User: What chemical problem does this site on the flagellar export chaperone FliS, from Sphingomonadaceae, pose for a minibinder?

Target: MTFPCRNHRTTRRRNFVKASQATKTGPHGRVAGLLEELSETLGLIIESARRGEDLHIFQYKASARDILVGLDRELNFELAGDLSQTLRVMYNEAAKRIQLDGNEAYVERIESAREMILEIEKAWTEIVSFN

Starting binder: NNNMTPAERARRVALLEAIIRWFTALIKFLESILGDYQALQAEEPSDETKDFIELLKSLISTLEKGIAASEEMIKQ

Modelled complex:
């Protein structure tokens, strides 16, 4: 017998809806959504690689590359100058790392890239909340 | 400026602190990439790797200046 999770919190749901609406509908919301999707997809790649489950990794890597293309396009419309260049370098490095194959160093490099994407997502979401 | 309320100042400080945390995380990632490419340059020198290393150093420097500017604005 498994316990269902009873984590319904009306106040938190109300706050989540407000934050979700801000992240979904604004220009910053598109970026936040893509970052969230990327971190989830990288997690799936890591889990599949660790379990030796190659069946879906190609599809996850293709999805991650598509998300990175979307993030790169958002740089052209949202940011200028050195910050845009910095994020492009980081997105390109993530794209290079998801192409790696083979050994435990491969997984560690993708895991490191995912941690960096999560930090960008956290910071982006936090900064958007001031608008 | 001179008319900033305490609440407006607190919000500005919170935003600047978030920017500092963000730029600090970006620098950490760029330093990791820089180390990788410095090792590559030492083993297999190329002009392309050299130029990329210089770009990374420039971006790190710019982010460090952004942090310093943000810290100065918090003092105001």
């Amino acid at each position: 017998m498994t316990f269902p999770c009873r984590n319904h919190r009306t106040t938190r749901r109300r706050n989540f809806v407000k934050a979700s609406q801000a992240t979904k509908t604004g220009p910053h919301g598109r970026v936040a959504g893509l970052l969230e999707e990327l971190s989830e997809t990288l997690g799936l790649i890591i889990e599949s690689a660790r379990r030796g489950e190659d069946l879906h990794i190609f599809q996850y890597k293709a999805s991650a590359r598509d998300i990175l293309v979307g993030l790169d396009r958002e740089l052209n419309f949202e940011l200028a100058g050195d910050l845009s260049q910095t994020l492009r370098v980081m997105y390109n490095e993530a794209a290079k790392r998801i192409q790696l194959d083979g050994n435990e160093a491969y997984v560690e490099r993708i895991e490191s890239a995912r941690e960096m994407i999560l930090e960008i997502e956290k910071a982006w979401t936090e900064i958007v909340s001031f608008n | 400026n001179n008319n900033m309320t305490p609440a407006e100042r607190a919000r500005r400080v919170a935003l600047l602190e978030a920017i500092i945390r963000w730029f600090t995380a970006l620098i950490k990632f760029l330093e990791s990439i820089l180390g990788d490419y410095q090792a590559l340059q030492a083993e297999e020198p190329s002009d392309e790797t050299k130029d990329f290393i210089e770009l990374l150093k420039s971006l790190i420097s710019t982010l460090e200046k952004g942090i310093a500017a943000s810290e100065e604005m918090i003092k105001q």

Model: The binder has to cover a greasy stretch of helical surface while accommodating the acidic and basic side chains around it. All structures and binding outcomes here are computed predictions, not measurements. Each variant edits the binder and is compared with the baseline, the best design so far.

User: Do leucine 15 to phenylalanine and aspartate 36 to arginine help or hurt binding?

Model: They hurt badly in the prediction. Binder Leu15 rests on target Ile127 and Phe130, while Asp36 forms salt bridges with target Arg97 and Arg109. The variant has no reliable placement. An arginine facing arginines plausibly repels, though either edit could contribute.

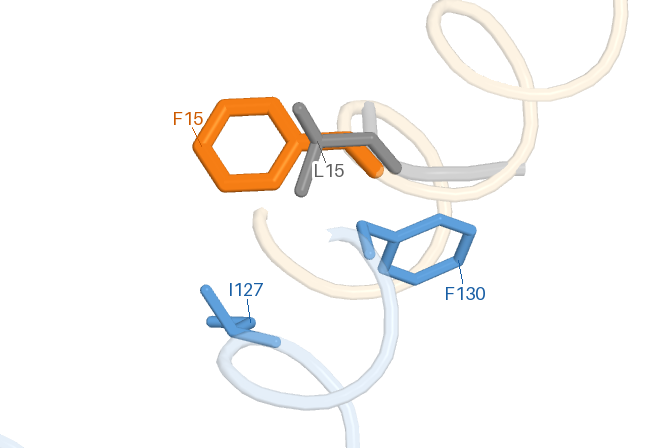
Leucine 15 to phenylalanine, overlaid on the earlier pose, with the old side chain gray, the new orange, and target Ile127 and Phe130 blue. Only one of the repeated predictions is pictured each time, with dashes for its possible hydrogen bonds; the text follows the consensus of the predictions, so the two can differ.

User: Where does a variant with aspartate 36 to glutamine, phenylalanine 52 to tryptophan and leucine 55 to asparagine land?

Model: Far below the baseline, as modelled. Neutral glutamine cannot keep Asp36's salt bridges, and the other edits alter side chains near target Val89. No dependable pose emerges to separate these effects.

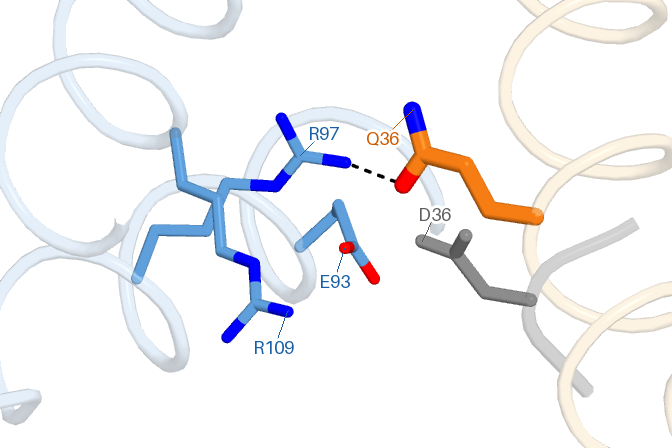
Aspartate 36 to glutamine, with target Glu93, Arg97 and Arg109.

User: If we change alanine 14 to serine, arginine 21 to tyrosine and phenylalanine 52 to leucine, do we lose affinity?

Model: Yes, predicted affinity falls sharply. Binder position 21 trades a salt bridge with target Glu126 for a hydrogen bond to Glu119. Ser14 only grazes target Phe130, and Leu52 gives up target Val89, so several losses may add together.

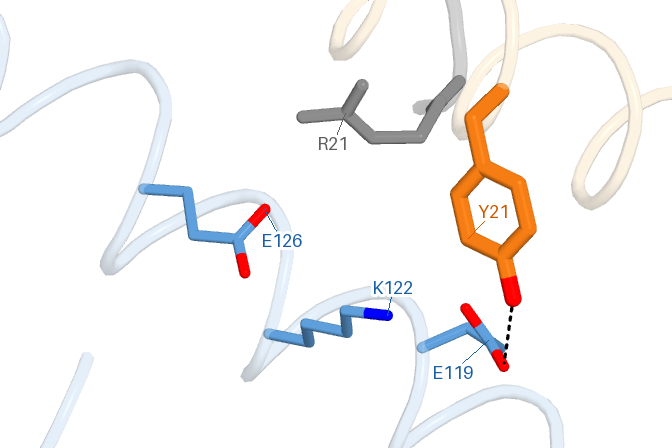
Arginine 21 to tyrosine, with target Glu119, Lys122 and Glu126.

User: Do alanine 14 to tyrosine and leucine 30 to tryptophan help or hurt?

Model: They are predicted to hurt greatly. Binder Ala14 lies against target Phe130, and Leu30 against target Thr86. Large rings may crowd these spots, but the variant's placement is too uncertain to tell.

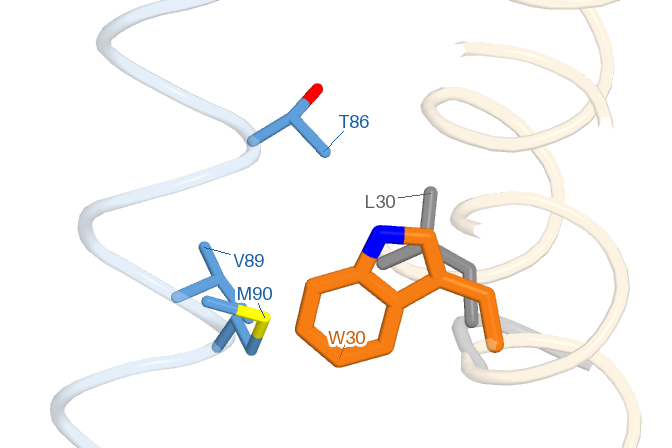
Leucine 30 to tryptophan, with target Thr86, Val89 and Met90.

User: Where do arginine 21 to tyrosine and leucine 59 to asparagine leave us?

Model: Far below the baseline in predicted binding. The bridge to target Glu126 disappears again. Polar Asn59 loses leucine's packing against target Asp82 and Gln85, and binder Thr62 loses its hydrogen bond to Asp82.

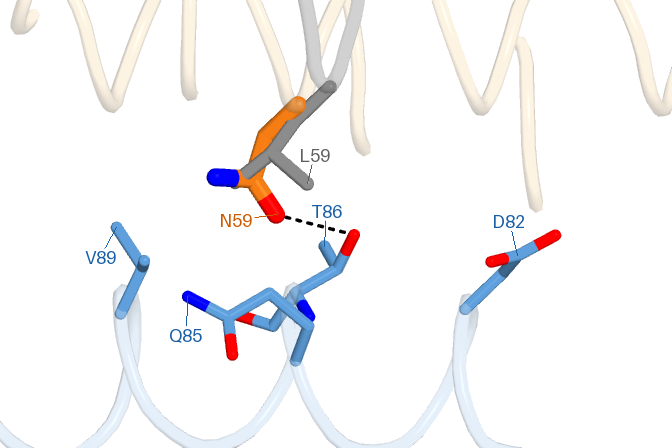
Leucine 59 to asparagine, with target Asp82, Gln85, Thr86 and Val89.

User: Do tryptophan 22 to isoleucine, isoleucine 33 to tyrosine and aspartate 36 to threonine cost affinity?

Model: Yes, expected affinity drops steeply. Binder Trp22 covers target Leu83, Ala123, Trp124 and Ile127, and Ile33 meets target Glu93. The variant finds no convincing pose, as with the other Asp36 replacements, which suggests that this charge matters.

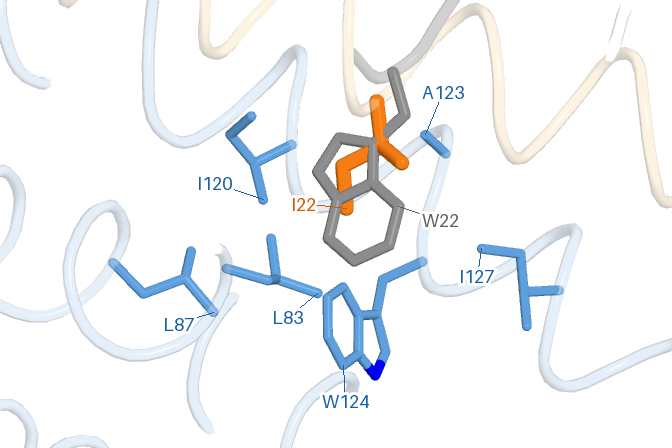
Tryptophan 22 to isoleucine, with target Leu83, Ala123, Trp124 and Ile127.

User: Do leucine 15 to tyrosine and lysine 28 to arginine help or hurt?

Model: They help predicted binding, and both enter the baseline. Binder Tyr15 keeps target Phe130 but leaves Ile127. Arg28 lies against target Met116, where lysine has no steady contact. Either aromatic pairing or the added packing could explain the gain.

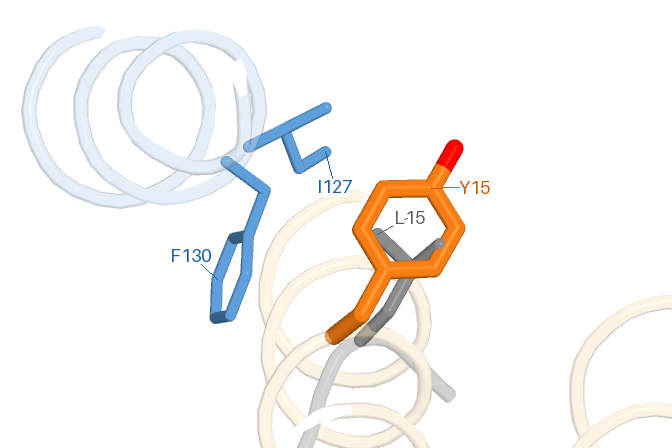
Leucine 15 to tyrosine, with target Ile127 and Phe130.

User: Where does the variant with alanine 14 to isoleucine and serine 32 to proline land?

Model: Far below the new baseline, by prediction. Binder Ile14 still meets target Phe130, but Pro32 loses serine's hydrogen bond to target Arg97, and Asp36 loses target Arg109. Proline lacks a backbone amide hydrogen and probably disturbs the helix.

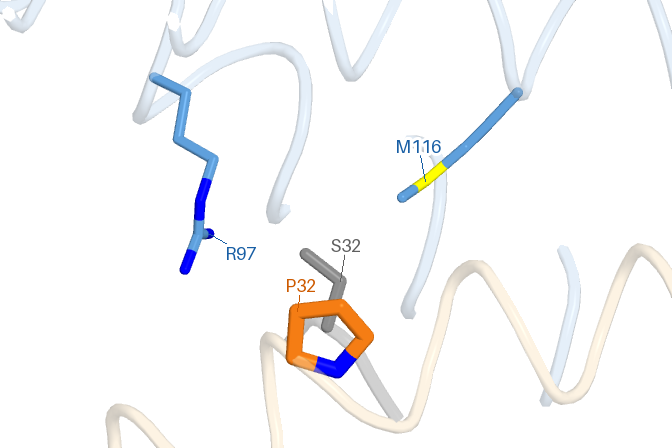
Serine 32 to proline, with target Arg97 and Met116.

User: Do we lose affinity with glutamate 8 to tyrosine, alanine 18 to isoleucine and alanine 25 to glutamate?

Model: Yes, computed affinity falls. Binder Ala25 fits against target Glu119 and Ile120, whereas glutamate brings a likely repulsive charge beside Glu119. Position 18 switches from target Glu126 to Phe130, and position 8 makes no lasting contact.

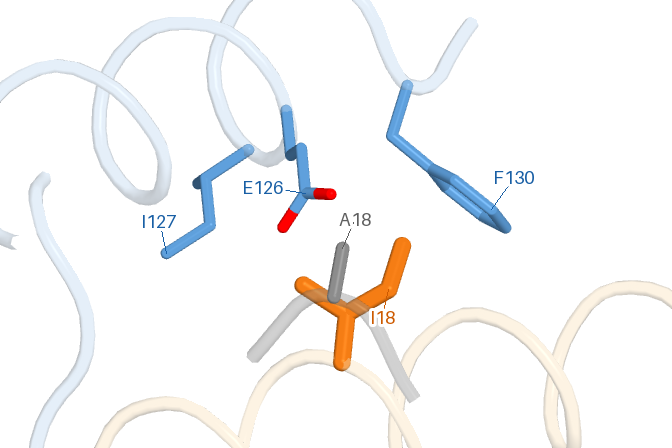
Alanine 18 to isoleucine, with target Glu126, Ile127 and Phe130.

User: Do arginine 11 to glutamine, isoleucine 19 to leucine and arginine 28 to lysine help or hurt?

Model: Neither, as predicted, so the baseline stays. Binder Gln11 still touches target Phe130 but loses the hydrogen bond to its backbone, and Leu19 only brushes target Ile127. A new salt bridge from Lys28 to target Glu119 may compensate.

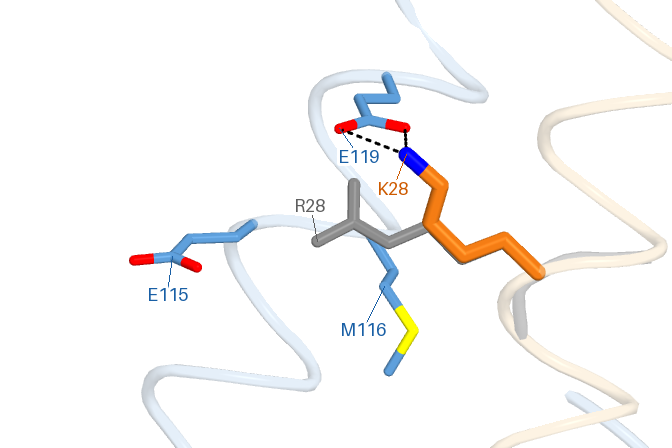
Arginine 28 to lysine, with target Glu115, Met116 and Glu119.

User: Where do alanine 18 to isoleucine and leucine 26 to methionine place the design?

Model: Far below the baseline in the prediction. Binder Met26 keeps target Met90 but leaves Ile120 for Leu83 and Leu87. Ile18 adds target Phe130, while binder Ile19, Ala25 and Phe29 each lose a hydrophobic contact. The new shapes may seat the helix less well.

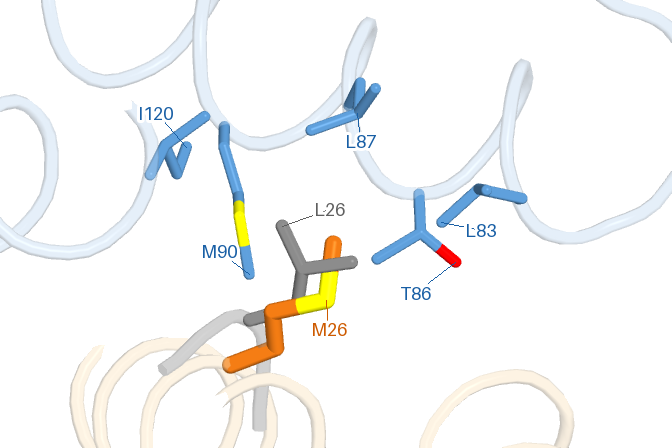
Leucine 26 to methionine, with target Leu83, Leu87, Met90 and Ile120.

User: If we change glutamate 8 to tyrosine and arginine 28 to lysine, does affinity fall?

Model: No, predicted affinity is about the same, and the baseline stands. Binder position 8 remains off the interface. Lys28 keeps target Met116 and pairs with Glu119, so either long, positive side chain seems acceptable.

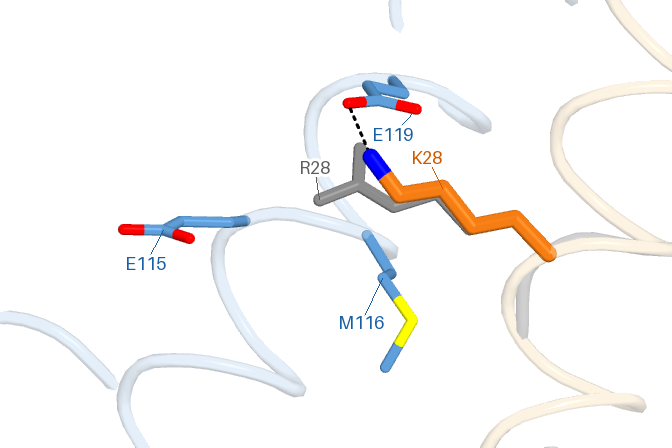
Arginine 28 to lysine, beside target Glu115, Met116 and Glu119.

User: Do arginine 11 to methionine, tyrosine 15 to phenylalanine and phenylalanine 29 to valine help or hurt?

Model: They hurt modelled binding severely. Binder Phe29 spans target Met90, Ala113, Met116, Ile117 and Ile120, while valine reaches only the methionines, probably underfilling the patch. Met11 also lets go of target Phe130, which Phe15 still touches.

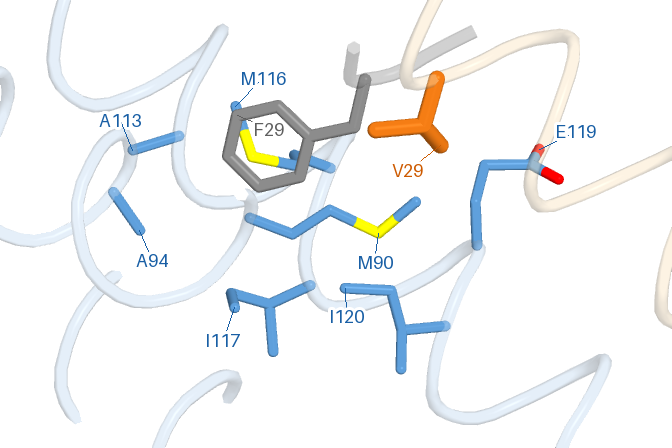
Phenylalanine 29 to valine, with target Met90, Ala113, Met116, Ile117 and Ile120.

User: Where does a variant with tryptophan 22 to leucine, serine 32 to asparagine and threonine 62 to alanine land?

Model: Above the baseline in predicted binding, and all three edits carry forward. Binder Leu22 retains target Ile120, Ala123, Trp124 and Ile127, exchanging Leu83 for target Phe3. Asn32 preserves the hydrogen bond to target Arg97, while Ala62 scarcely reaches target Asp82. Binder Leu26 gains target Thr86 and Leu30 gains target Val89, so the helix may settle better, though no single edit can be credited.

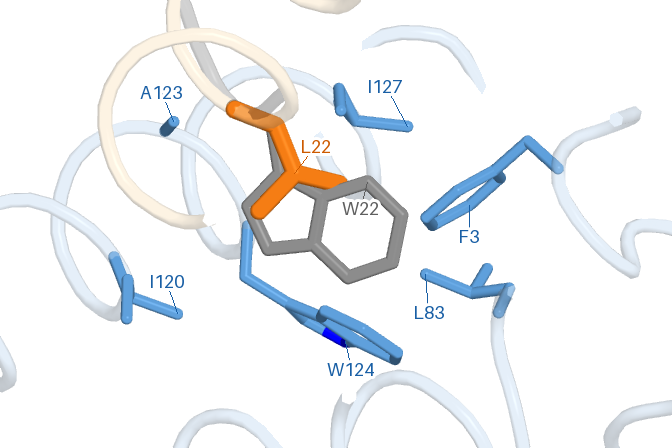
Tryptophan 22 to leucine, with target Phe3, Leu83, Ile120, Trp124 and Ile127.

User: Do leucine 22 to valine, leucine 26 to glutamate and leucine 55 to phenylalanine cost affinity?

Model: Yes, predicted affinity falls. Binder Val22 no longer reaches target Phe3 or Ile120. Glu26 keeps leucine's neighbours, but a charge against target Met90 and Ile120 is probably costly to bury. Phe55 adds target Val89 without rescuing the variant.

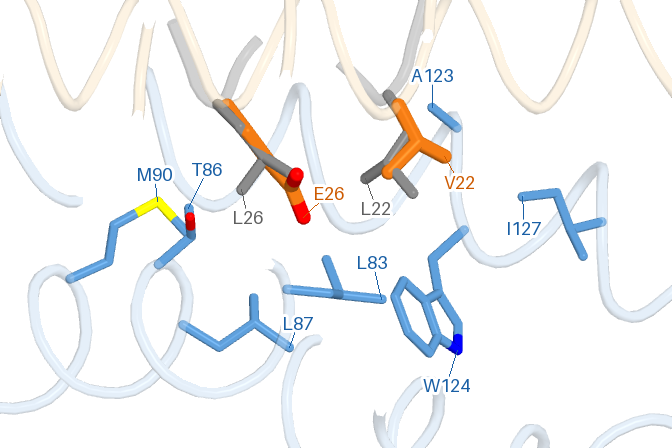
Leucine 26 to glutamate and leucine 22 to valine, with target Thr86, Met90, Trp124 and Ile127.

User: Do isoleucine 19 to valine and alanine 25 to glycine help or hurt?

Model: Neither, in the prediction, and they are not kept. Binder Val19 holds target Ile127 but loses Phe3, and Gly25 hardly meets target Glu119 and Ile120. Binder Phe29 regains Ile120, perhaps offsetting the lost packing.

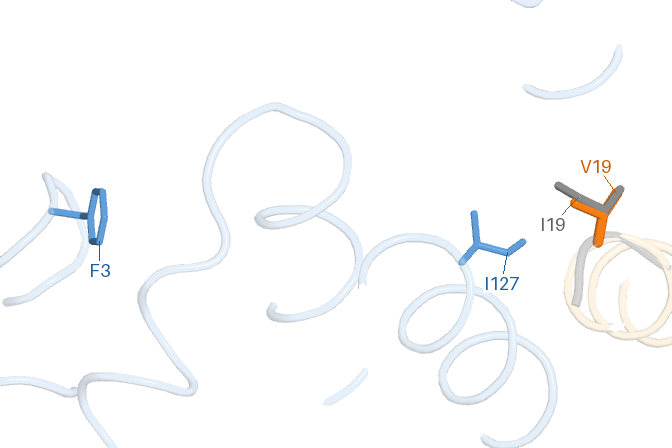
Isoleucine 19 to valine, with target Phe3 and Ile127.

User: Where do alanine 14 to tyrosine, tyrosine 15 to arginine and asparagine 32 to tyrosine put us?

Model: Below the baseline, as computed. Binder positions 14 and 15 both leave target Phe130, and Tyr32 leans on target Arg97 without asparagine's hydrogen bond. Either loss could matter.

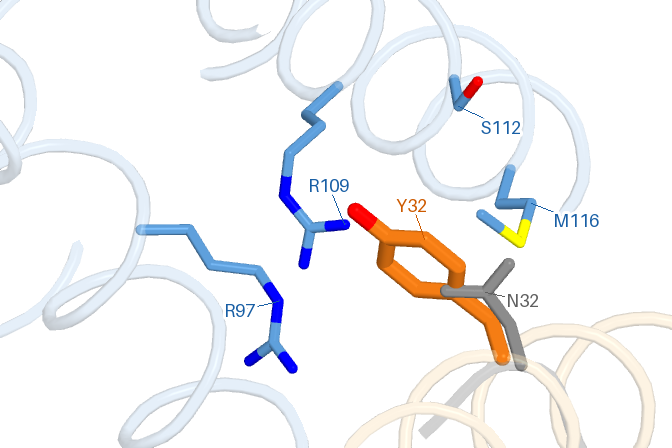
Asparagine 32 to tyrosine, with target Arg97, Arg109, Ser112 and Met116.

User: Do we lose affinity with phenylalanine 29 to threonine, leucine 30 to proline and leucine 56 to alanine?

Model: Yes, modelled affinity plunges, and the pose shifts. Binder Thr29 keeps only target Met90 and Met116, Pro30 largely withdraws from target Thr86 and Val89, and Ala56 loses a faint contact. A missing ring and a proline within the helix probably compound each other.

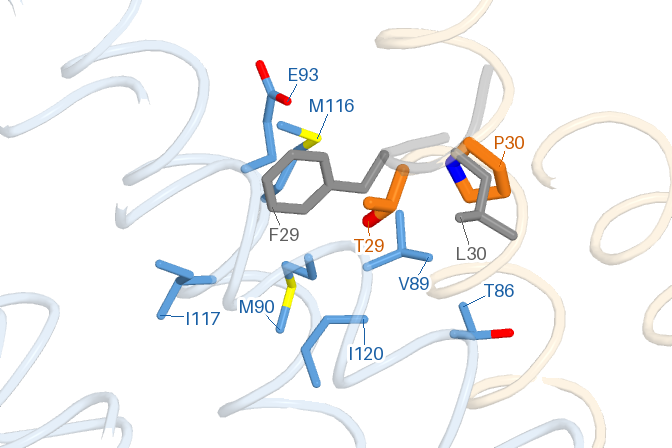
Phenylalanine 29 to threonine and leucine 30 to proline, with target Thr86, Val89, Met90 and Met116.

User: Do alanine 18 to arginine, alanine 25 to lysine and leucine 59 to tyrosine help or hurt?

Model: They hurt predicted binding. Binder Arg18 packs more fully against target Glu126 and Ile127, Lys25 bridges to target Glu119, and Tyr59 hydrogen bonds to target Gln85 while leaving Asp82. Binder Leu22 loses target Ile120 and Phe52 loses target Val89, but the contacts do not clearly explain the decline.

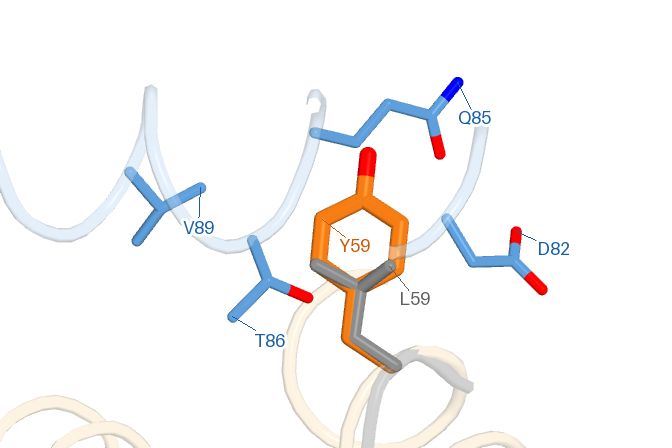
Leucine 59 to tyrosine, with target Asp82, Gln85, Thr86 and Val89.

User: Which design is best overall?

Model: The best in the predictions is: NNNMTPAERARRVAYLEAIIRLFTALIRFLENILGDYQALQAEEPSDETKDFIELLKSLISALEKGIAASEEMIKQ

It carries leucine 15 to tyrosine, tryptophan 22 to leucine, lysine 28 to arginine, serine 32 to asparagine and threonine 62 to alanine. Its predicted binding is far better than the start's, with a confidently modelled interface.

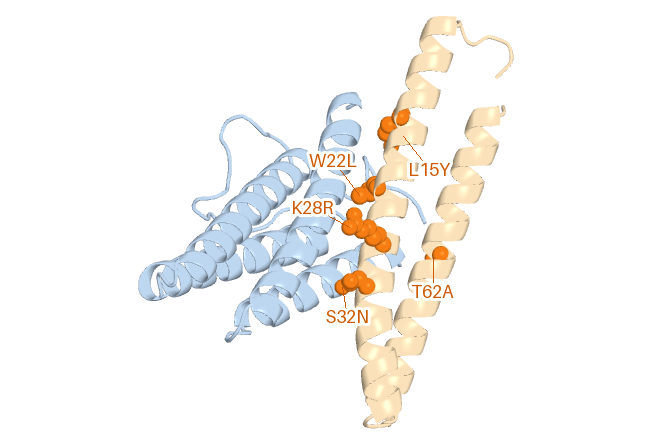
The final complex, with the target pale blue, the binder pale orange and the changed side chains as orange spheres.

User: What does this target want from a binder?

Model: The predictions favor a hydrophobic face on the binder's first helix. Leu22, Leu26, Phe29 and Leu30 cover the target surface around Met90, Met116, Ile120 and Trp124, with a large ring preferred at 29 and leucine sufficient at 22. Binder Arg11, Ala14 and Tyr15 gather around target Phe130, while Phe52, Leu55 and Leu59 on the second helix add packing near target Gln85 and Val89.

At the edges, they favor complementary polar groups: binder Arg21 for target Glu126, Asp36 for target Arg97 and Arg109, a small hydrogen-bonding residue at 32, and arginine or lysine at 28.

They disfavor proline within the first helix, acids at binder positions 25 and 26, added bulk at 14 and 18, and replacing Arg21, Phe29 or Asp36. Because the edits come in groups, each of these preferences remains an inference.